Designing a nanobody against Priestia biotin carboxyl carrier protein

A phenylalanine on a strand near the start of the chain marks this site on the biotin carboxyl carrier protein from Priestia, offering both a ring to pack against and backbone to pair with. All structures and binding outcomes here are computed predictions, and no experiment supports them.

Target: MISHEFIMSPCYGIIEDILIQIHSQIYEGEPLFKIRNREGNIETVRVELSGKIHSLEVQKGDRVIPGVVLAFVKEDSFLIENQ

Starting nanobody: EVQLVESGGGLVQPGGSLRLSCAASGRTEDIGFMAWYRQAPGKGRELVAGIANNGGTIYADSVKGRFTISRDNAKNTLYLQMNSLRPEDTAVYYCVAILASSGVVSLSNEDYFDYWGQGTLVTVSS

Modelled complex:
């Protein structure tokens, strides 16, 4: 099954923490990853999507650049704005 | 701001080949994901292929094995090599992009893409 949704890194950095796991249900605005950027600050990855984590593409300590895939997600099947 | 300009469309016979190009300009370092969508006359837009910054690619089932998406980072240019073209491939082809800061991409929902080129027409006809 090919996922049509994925989460990507907003920045350069090192994966400091992964707050989700495969098959986790995620909700909009939930913290998903923590990335230590080049300035040494922690950026928290949050997304405006709810669904189930299909796969994780990174692990703690991985170097990331903007736009790399962090996880594939199966979005919840809503036809209208969620609540 | 990102601008996308497609080129390389034209008339080609069934079984022929064509290579589309998409030149990206502006804040191209902010782009997270790029793709090609197409729209046949009287139809909705559909995904053709996409490429992430880590080089991962996704293809629509209808084009797998015939089309190859690629990216030249030095030229900020996205390509679509189209081989074994069929009349069904006749469409306007759009280059699209989404910023990395958007955090999520949905390939089934074209509204997720912030930047669209004006399109280049591909006609496959005998």
């Amino acid at each position: 099954m090919i996922s049509h949704e994925f989460i990507m890194s907003p920045c350069y950095g090192i994966i400091e923490d992964i707050l989700i796991q495969i098959h986790s249900q995620i909700y909009e605005g939930e913290p998903l990853f923590k990335i230590r950027n080049r300035e040494g600050n922690i950026e928290t990855v949050r997304v405006e999507l709810s669904g189930k984590i299909h796969s994780l593409e990174v692990q703690k300590g991985d170097r990331v650049i903007p736009g790399v895939v962090l996880a594939f997600v199966k979005e919840d099947s809503f036809l209208i704005e969620n609540q | 701001e990102v601008q996308l300009v497609e080129s390389g469309g034209g008339l080609v016979q069934p079984g022929g080949s064509l290579r589309l190009s998409c030149a990206a300009s502006g804040r191209t370092e902010d782009i997270g994901f790029m793709a090609w969508y197409r729209q046949a006359p009287g139809k909705g837009r559909e995904l053709v292929a996409g490429i992430a910054n880590n080089g991962g690619t996704i293809y629509a089932d209808s084009v797998k094995g015939r089309f190859t998406i690629s990216r030249d980072n030095a030229k900020n240019t996205l390509y679509l090599q189209m081989n074994s073209l069929r009349p069904e491939d006749t469409a306007v082809y759009y280059c699209v992009a989404i910023l990395a800061s958007s955090g999520v991409v949905s390939l089934s929902n074209e509204d997720y893409f912030d930047y669209w080129g004006q399109g280049t027409l591909v006609t496959v006809s005998s």

Numbering runs sequentially along each chain, with no antibody scheme, and residues belong to the binder unless marked as the target's. At the start, F33 in CDR1 lies against target F6, and CDR2 meets the loop at target P66 to V68. In CDR3, G103, V105 and L107 form backbone hydrogen bonds with target M8, F6 and H4, respectively. Each step mutates the current lead, the best design so far, and is judged against it.

Problem 1. Sort N53->V, N54->Q and L107->P, made together, into one of three bins: stronger binder, weaker binder, or no change.

Solution. A much stronger binder, by prediction. V53 gives up a hydrogen bond to the backbone of target P66, keeps target G67 and adds nonpolar contact with target I65. Q54 stays against target V68. Proline has no amide hydrogen to donate, and P107 trades the backbone bond and packing at target H4 for contact with target F6. V105 loses target M8. The new packing may outweigh these losses, though no single mutation can be credited. All three carry forward.

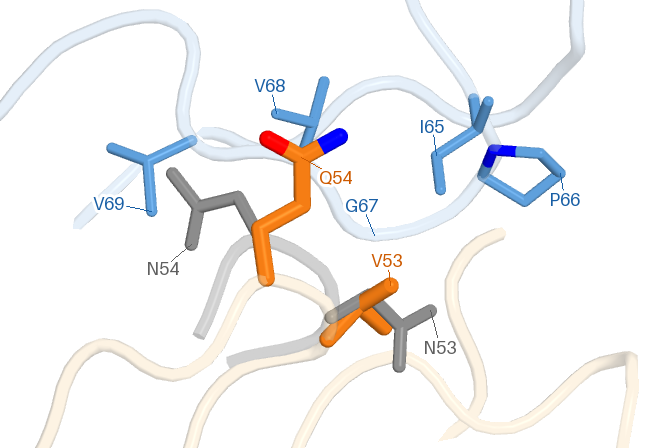
N53->V and N54->Q beside target I65 to V69, with old side chains gray, new ones orange and target residues blue. These views use one predicted model apiece and draw its polar contacts as dashes; a bond that most other predictions lack is treated as absent in the text.

Problem 2. Do G32->T, V53->N, Q54->M and I58->S reduce binding to the target?

Solution. Yes, predicted binding falls sharply, and the variant cannot be placed reliably. In the current lead, V53 and Q54 cover target I65, G67 and V68, while G32 and I58 only graze the surface. Losing the valine's packing may contribute, but there are no new contacts to confirm it.

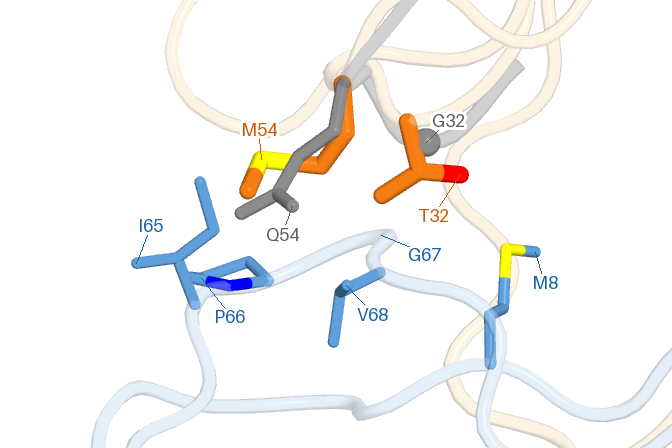
Q54->M and G32->T, overlaid on the current lead's pose, near target M8, G67 and V68.

Problem 3. Is the variant with A100->V and S102->T better, worse, or the same as the current lead?

Solution. Far worse in the prediction, with no dependable binding arrangement. Beforehand, A100 rests on target P66 and S102 has no lasting contact. Both replacements branch next to the backbone, which might disturb the shape of CDR3.

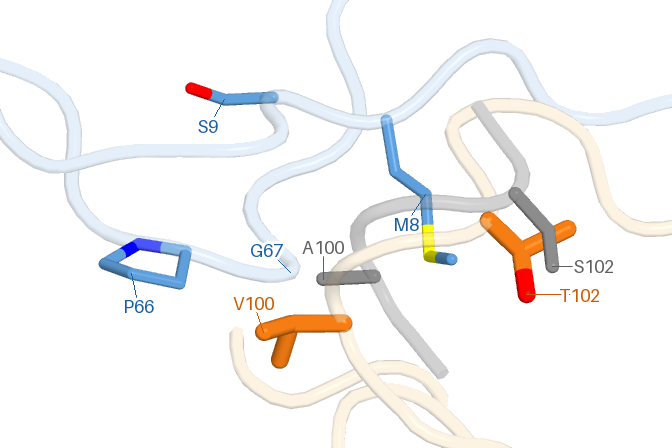
A100->V and S102->T near target M8, S9, P66 and G67.

Problem 4. Weaker or stronger: the binder with V53->Q, I98->F and A100->I?

Solution. Much weaker, as modelled, and its position on the target is uncertain. In the current lead, V53 touches target I65 and G67, I98 meets target M8, and A100 meets target P66. Enlarging all three may spoil the fit, but their effects cannot be separated.

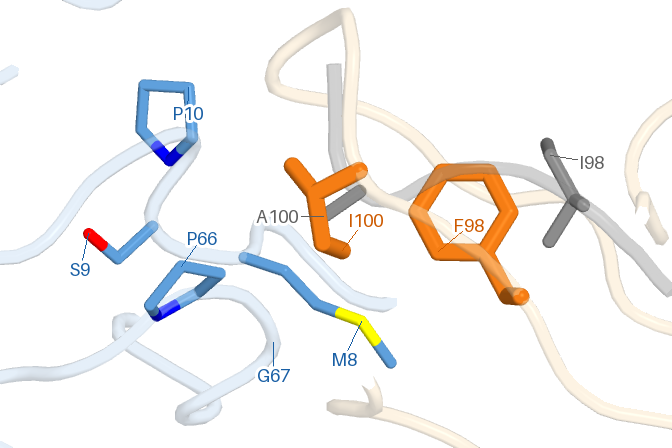
A100->I and I98->F near target M8, P10 and P66.

Problem 5. Which bin suits Y59->R, S101->T, V105->I and S106->N together: stronger, weaker, or no change?

Solution. Weaker by a wide predicted margin, with no trustworthy complex. Y59 and S101 had little or no contact, whereas V105 paired with and lay against target F6, and S106 hydrogen-bonded to target E5. Disruption along this strand is a plausible cause.

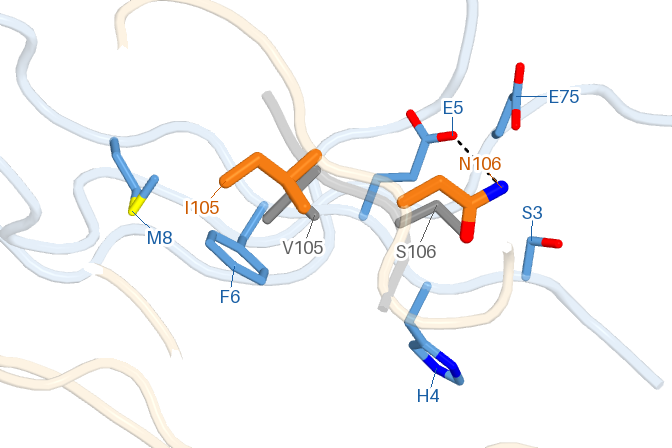
V105->I and S106->N beside target E5, F6 and M8.

Problem 6. Does combining I31->L, G55->D, G103->I and Y112->K reduce binding?

Solution. No, it increases predicted binding. I103 keeps glycine's backbone bond to target M8 and adds a nonpolar side chain against target P10. D55 newly reaches target V69, while L31 and K112 make no stable contact. V105 regains target M8, and S106 loses its hydrogen bond to target E5. The added packing at the two former glycines probably helps. All four mutations enter the current lead.

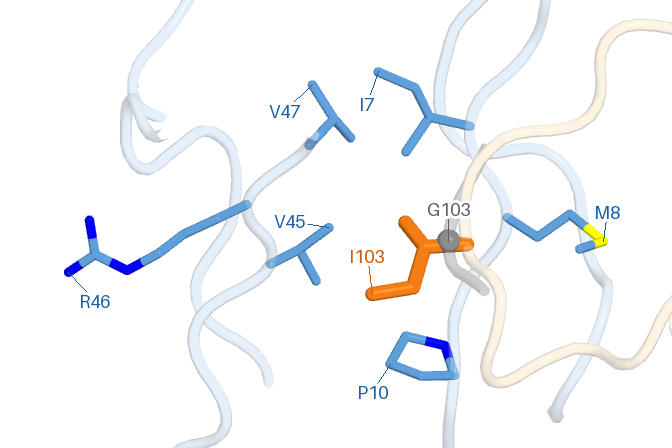
G103->I among target M8, P10 and V47.

Problem 7. With V53->I, L99->G and S106->R, is binding better, worse, or the same?

Solution. It is computed to be far worse, although R106 stays against target E5 and adds a salt bridge to target E75. I53 keeps target G67 but loses target I65, and G99 loses leucine's faint touch on target M8. V105 no longer packs against target F6, which I58 now meets. One possibility is that the flexible glycine loosens CDR3.

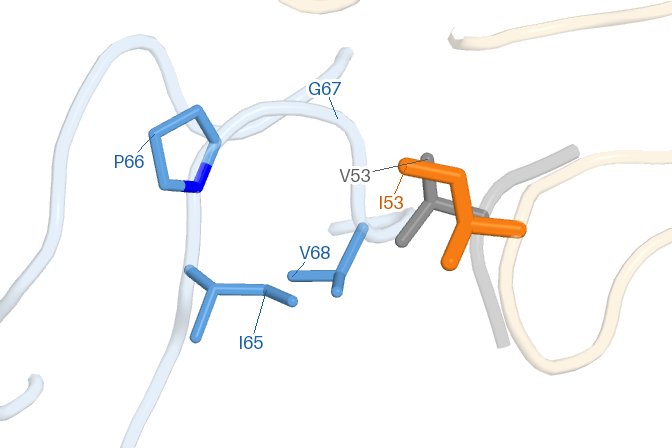
V53->I beside target I65 to V68.

Problem 8. Weaker or stronger: the binder carrying Q54->I and P107->L?

Solution. Much weaker, by prediction. Position 54 shifts from target V68 to target I65. L107 recovers the backbone bond and packing at target H4 but surrenders proline's contact with target F6, and S106 again hydrogen-bonds to target E5. The restored bonds seem to be worth less than the packing given up.

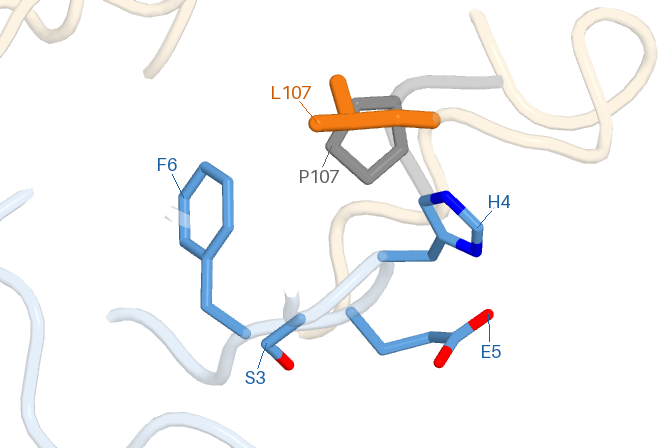
P107->L beside target S3 to F6.

Problem 9. Sort the combination of V53->N, Q54->N and I103->V: stronger binder, weaker binder, or no change.

Solution. A weaker binder, as computed. N53 regains its hydrogen bond to the backbone of target P66 at the expense of target I65, and position 54 moves from target V68 to target V69. V103 preserves the contacts with target M8 and P10, so the CDR2 mutations are the likelier cause.

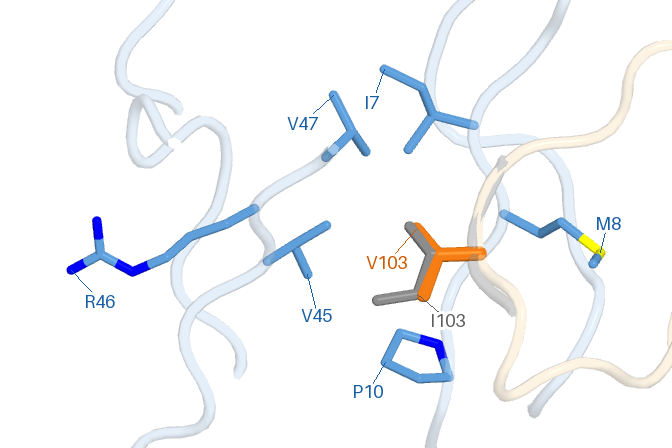
I103->V among target M8, P10 and V47.

Problem 10. Do I98->W and S106->T reduce binding?

Solution. Yes, expected binding drops steeply, and no reliable placement emerges. In the current lead, I98 only brushes target M8 and S106 lies against target E5. Either the bulky indole or threonine's extra methyl could upset CDR3, but the contacts do not settle it.

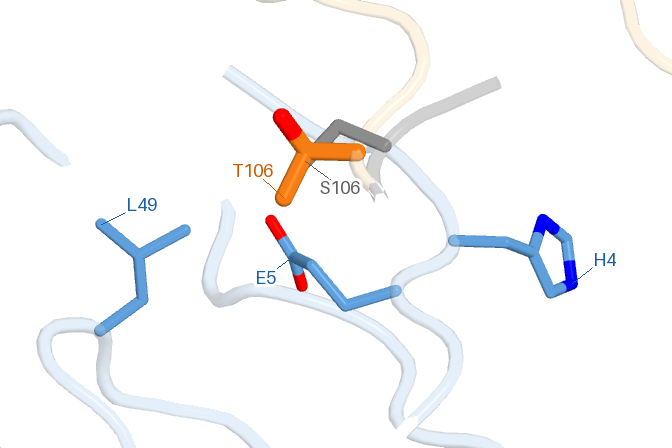
S106->T near target H4, E5 and L49.

Problem 11. Is the variant with V53->I, L99->S, A100->V and D111->G better, worse, or the same?

Solution. Far worse, as modelled. I53 loses target I65, S99 loses a light touch on target M8, and V100 only skims target P66 and G67. Position 111 has no stable contact in either form. S106 swaps packing for a hydrogen bond at target E5. As in step 7, I58 replaces V105 in packing against target F6. Both steps pair V53->I with a smaller residue at 99, so L99 may be supporting the loop.

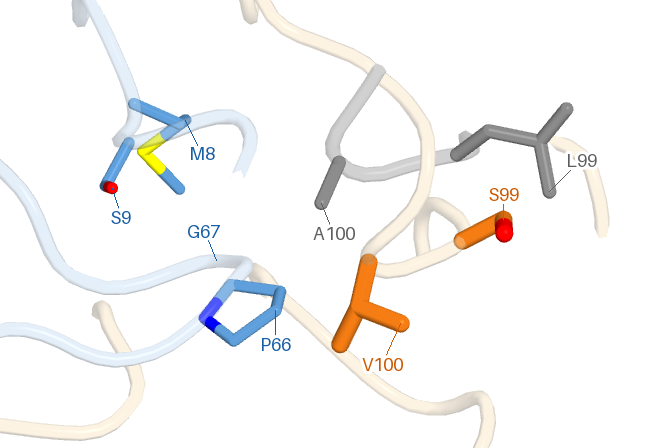
A100->V and L99->S near target M8, P66 and G67.

Problem 12. Weaker or stronger: the binder with S101->R and I103->Q?

Solution. Weaker in the prediction. R101, like serine, only grazes target P10, and Q103 retains both the backbone bond to target M8 and contact with target P10. Binder L47 and I98 even gain packing with target M1 and M8, respectively. The contacts do not explain the decline, though a polar amide may suit the proline ring less than isoleucine does.

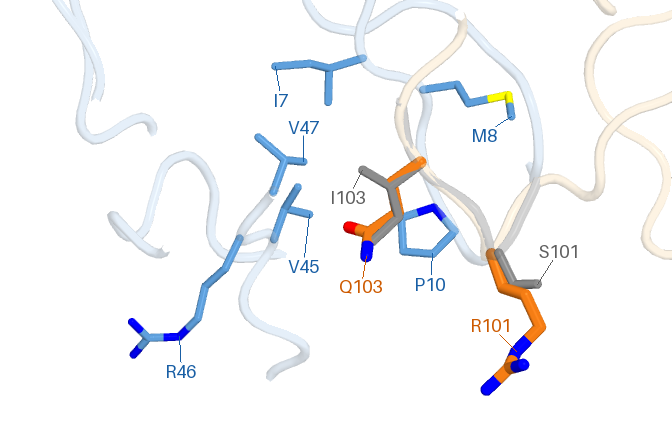
I103->Q and S101->R near target M8, P10 and V47.

Problem 13. Where do Q54->W, L99->W, A100->L and P107->Q jointly belong: stronger, weaker, or no change?

Solution. Predicted to be much weaker, with the binding geometry unresolved. Q54, A100 and P107 had rested on target V68, P66 and F6, respectively, with L99 at the edge of target M8. Four larger side chains may be more than the interface can accommodate.

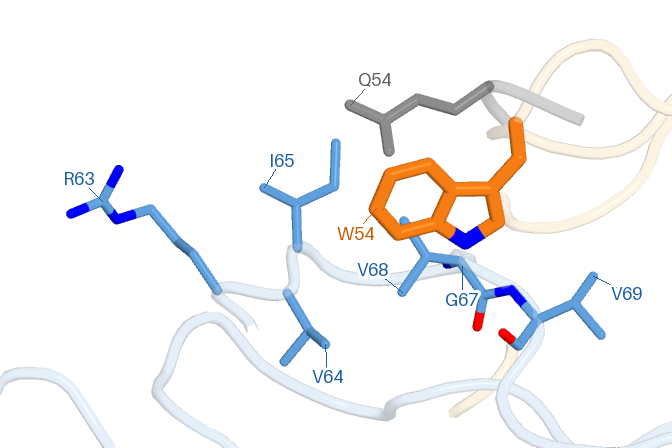
Q54->W, overlaid on the current lead's pose, near target I65, V68 and V69.

Problem 14. Does pairing A100->L with I103->R reduce binding?

Solution. Yes, computed binding is greatly reduced, and the variant has no convincing placement. A100 and I103 had each lain against a proline, target P66 and P10. A charged arginine may be a poor match for that nonpolar surface, although the leucine could also be responsible.

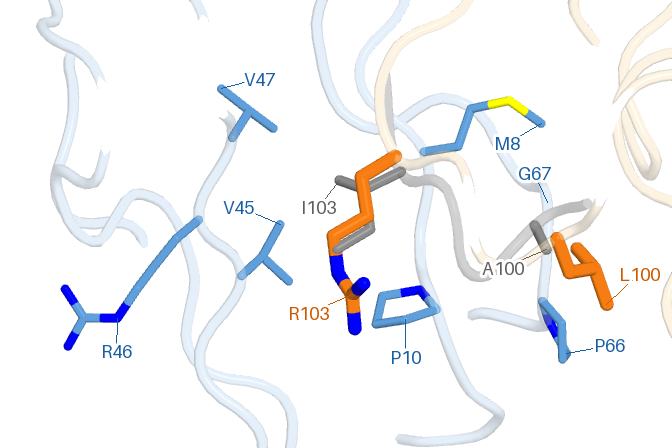
I103->R and A100->L near target M8, P10 and P66.

Problem 15. Is the variant with G56->I and V104->L better, worse, or the same as the current lead?

Solution. Better, by prediction. Where glycine had no lasting contact, I56 lies against target V69 and F72. L104 keeps target V47 and L49 and also reaches target E5. Q54 gains packing with target V69 and a hydrogen bond to its backbone. Fuller coverage of hydrophobic surface is the likely benefit, and both mutations carry forward.

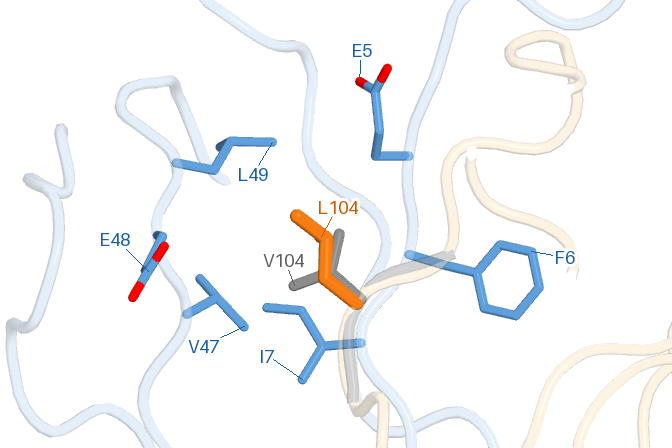
V104->L among target E5, V47 and L49.

Problem 16. Weaker or stronger: the binder with Q54->V, V105->H and S108->F?

Solution. Expected to be much weaker, with no dependable complex to inspect. Valine lacks the amide that glutamine offers near the backbone of target V69, and histidine puts a polar ring where V105 fitted against target F6 and M8. Either could matter, as could new bulk at 108, where serine had no stable contact.

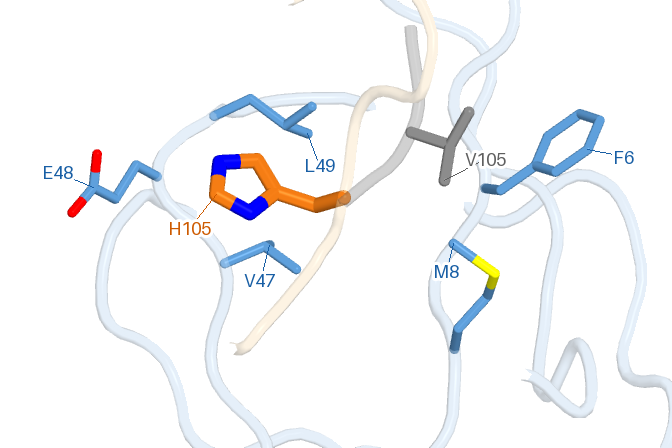
V105->H near target F6, M8 and V47.

Problem 17. Sort V53->I, A100->K and S108->G, taken together: stronger binder, weaker binder, or no change.

Solution. Essentially no predicted change, so the current lead stays. I53 keeps target I65 and G67 and adds target V68, K100 keeps target P66 and adds target G67, and G108 brushes target I2. Binder L47, I56 and I58 also gain contacts, without clear benefit. Size alone therefore seems not to govern position 100, where lysine's flexible, unbranched stem may fit more easily than branched side chains.

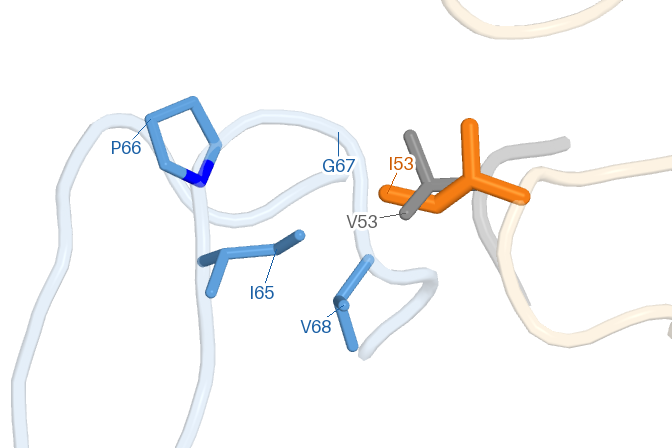
V53->I beside target I65, G67 and V68.

Problem 18. Do A100->K and S106->R reduce binding?

Solution. No, predicted binding roughly holds, and the current lead is kept. K100 remains on target P66. R106 stays against target E5, adding a salt bridge to target E75 and a hydrogen bond to the backbone of target E48. I56 and I58 gain packing, but V53 loses target I65 and L104 loses target E5, so the effects may cancel. This suggests that R106 was not the main problem in step 7.

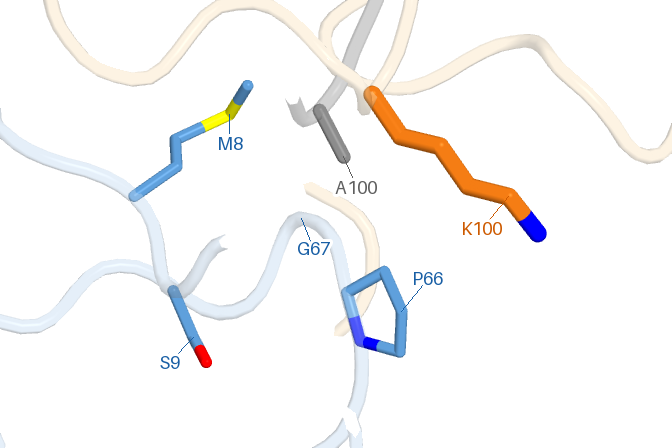
A100->K near target M8, P66 and G67.

Problem 19. With G32->L, F33->Y and A100->D, is the binder better, worse, or the same?

Solution. Far worse, as computed. L32 packs against target P66 and G67 where glycine made little contact, and Y33 touches target M8 as well as target F6. However, D100 leaves target P66 and V53 leaves target I65, while I58 again meets target F6. Aspartate's charge may be unwelcome beside the nonpolar proline, or leucine may displace its neighbours.

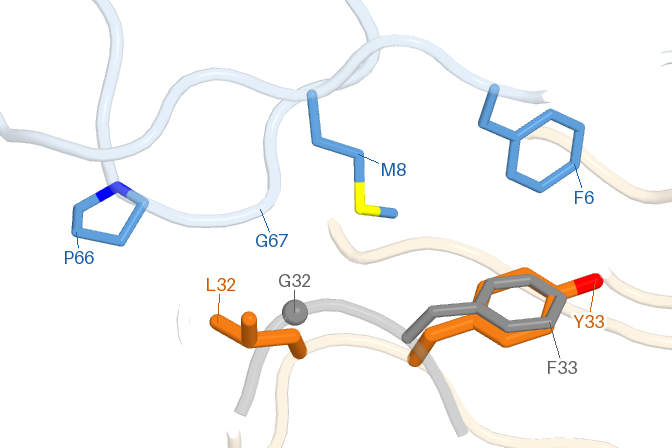
F33->Y and G32->L near target F6, M8, P66 and G67.

The best design overall comes from step 15 and is predicted to bind far better than the start. It carries I31->L, N53->V, N54->Q, G55->D, G56->I, G103->I, V104->L, L107->P and Y112->K.

Final nanobody: EVQLVESGGGLVQPGGSLRLSCAASGRTEDLGFMAWYRQAPGKGRELVAGIAVQDITIYADSVKGRFTISRDNAKNTLYLQMNSLRPEDTAVYYCVAILASSILVSPSNEDKFDYWGQGTLVTVSS

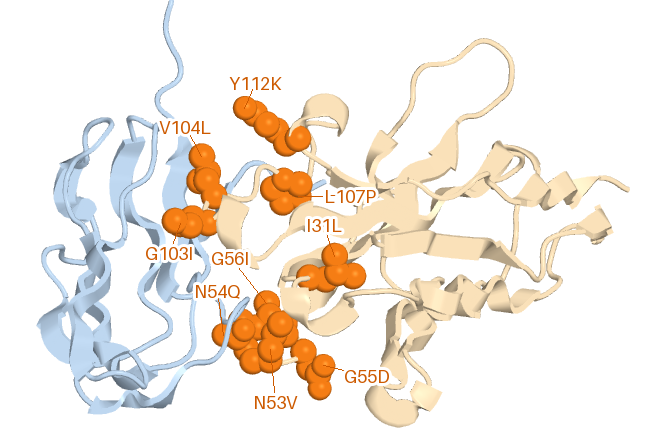
The whole final complex, with the target pale blue, the binder pale orange and side chains that differ from the start as orange spheres.

For this target, the predictions favor backbone pairing surrounded by hydrophobic packing. In CDR3, positions 103 and 105 bond to the backbone of target M8 and F6. The favored side chains are isoleucine at 103 against target P10, leucine at 104 against target V47 and L49, and valine at 105, which joins F33 and P107 around target F6. In CDR2, they are an aliphatic residue at 53 for target I65, glutamine at 54 for target V68 and V69, and isoleucine at 56 for target V69 and F72. Alanine or lysine serves at 100 beside target P66, and serine or arginine at 106 beside target E5.

The predictions disfavor variants that replace L99, put aromatics at 98, place branched or acidic residues at 100, or make 103 or 105 polar. Because mutations always come in groups here, each preference is an inference. The recurring pattern is that a hydrogen bond or salt bridge brings no predicted gain when packing against target F6 or I65 is lost along the way.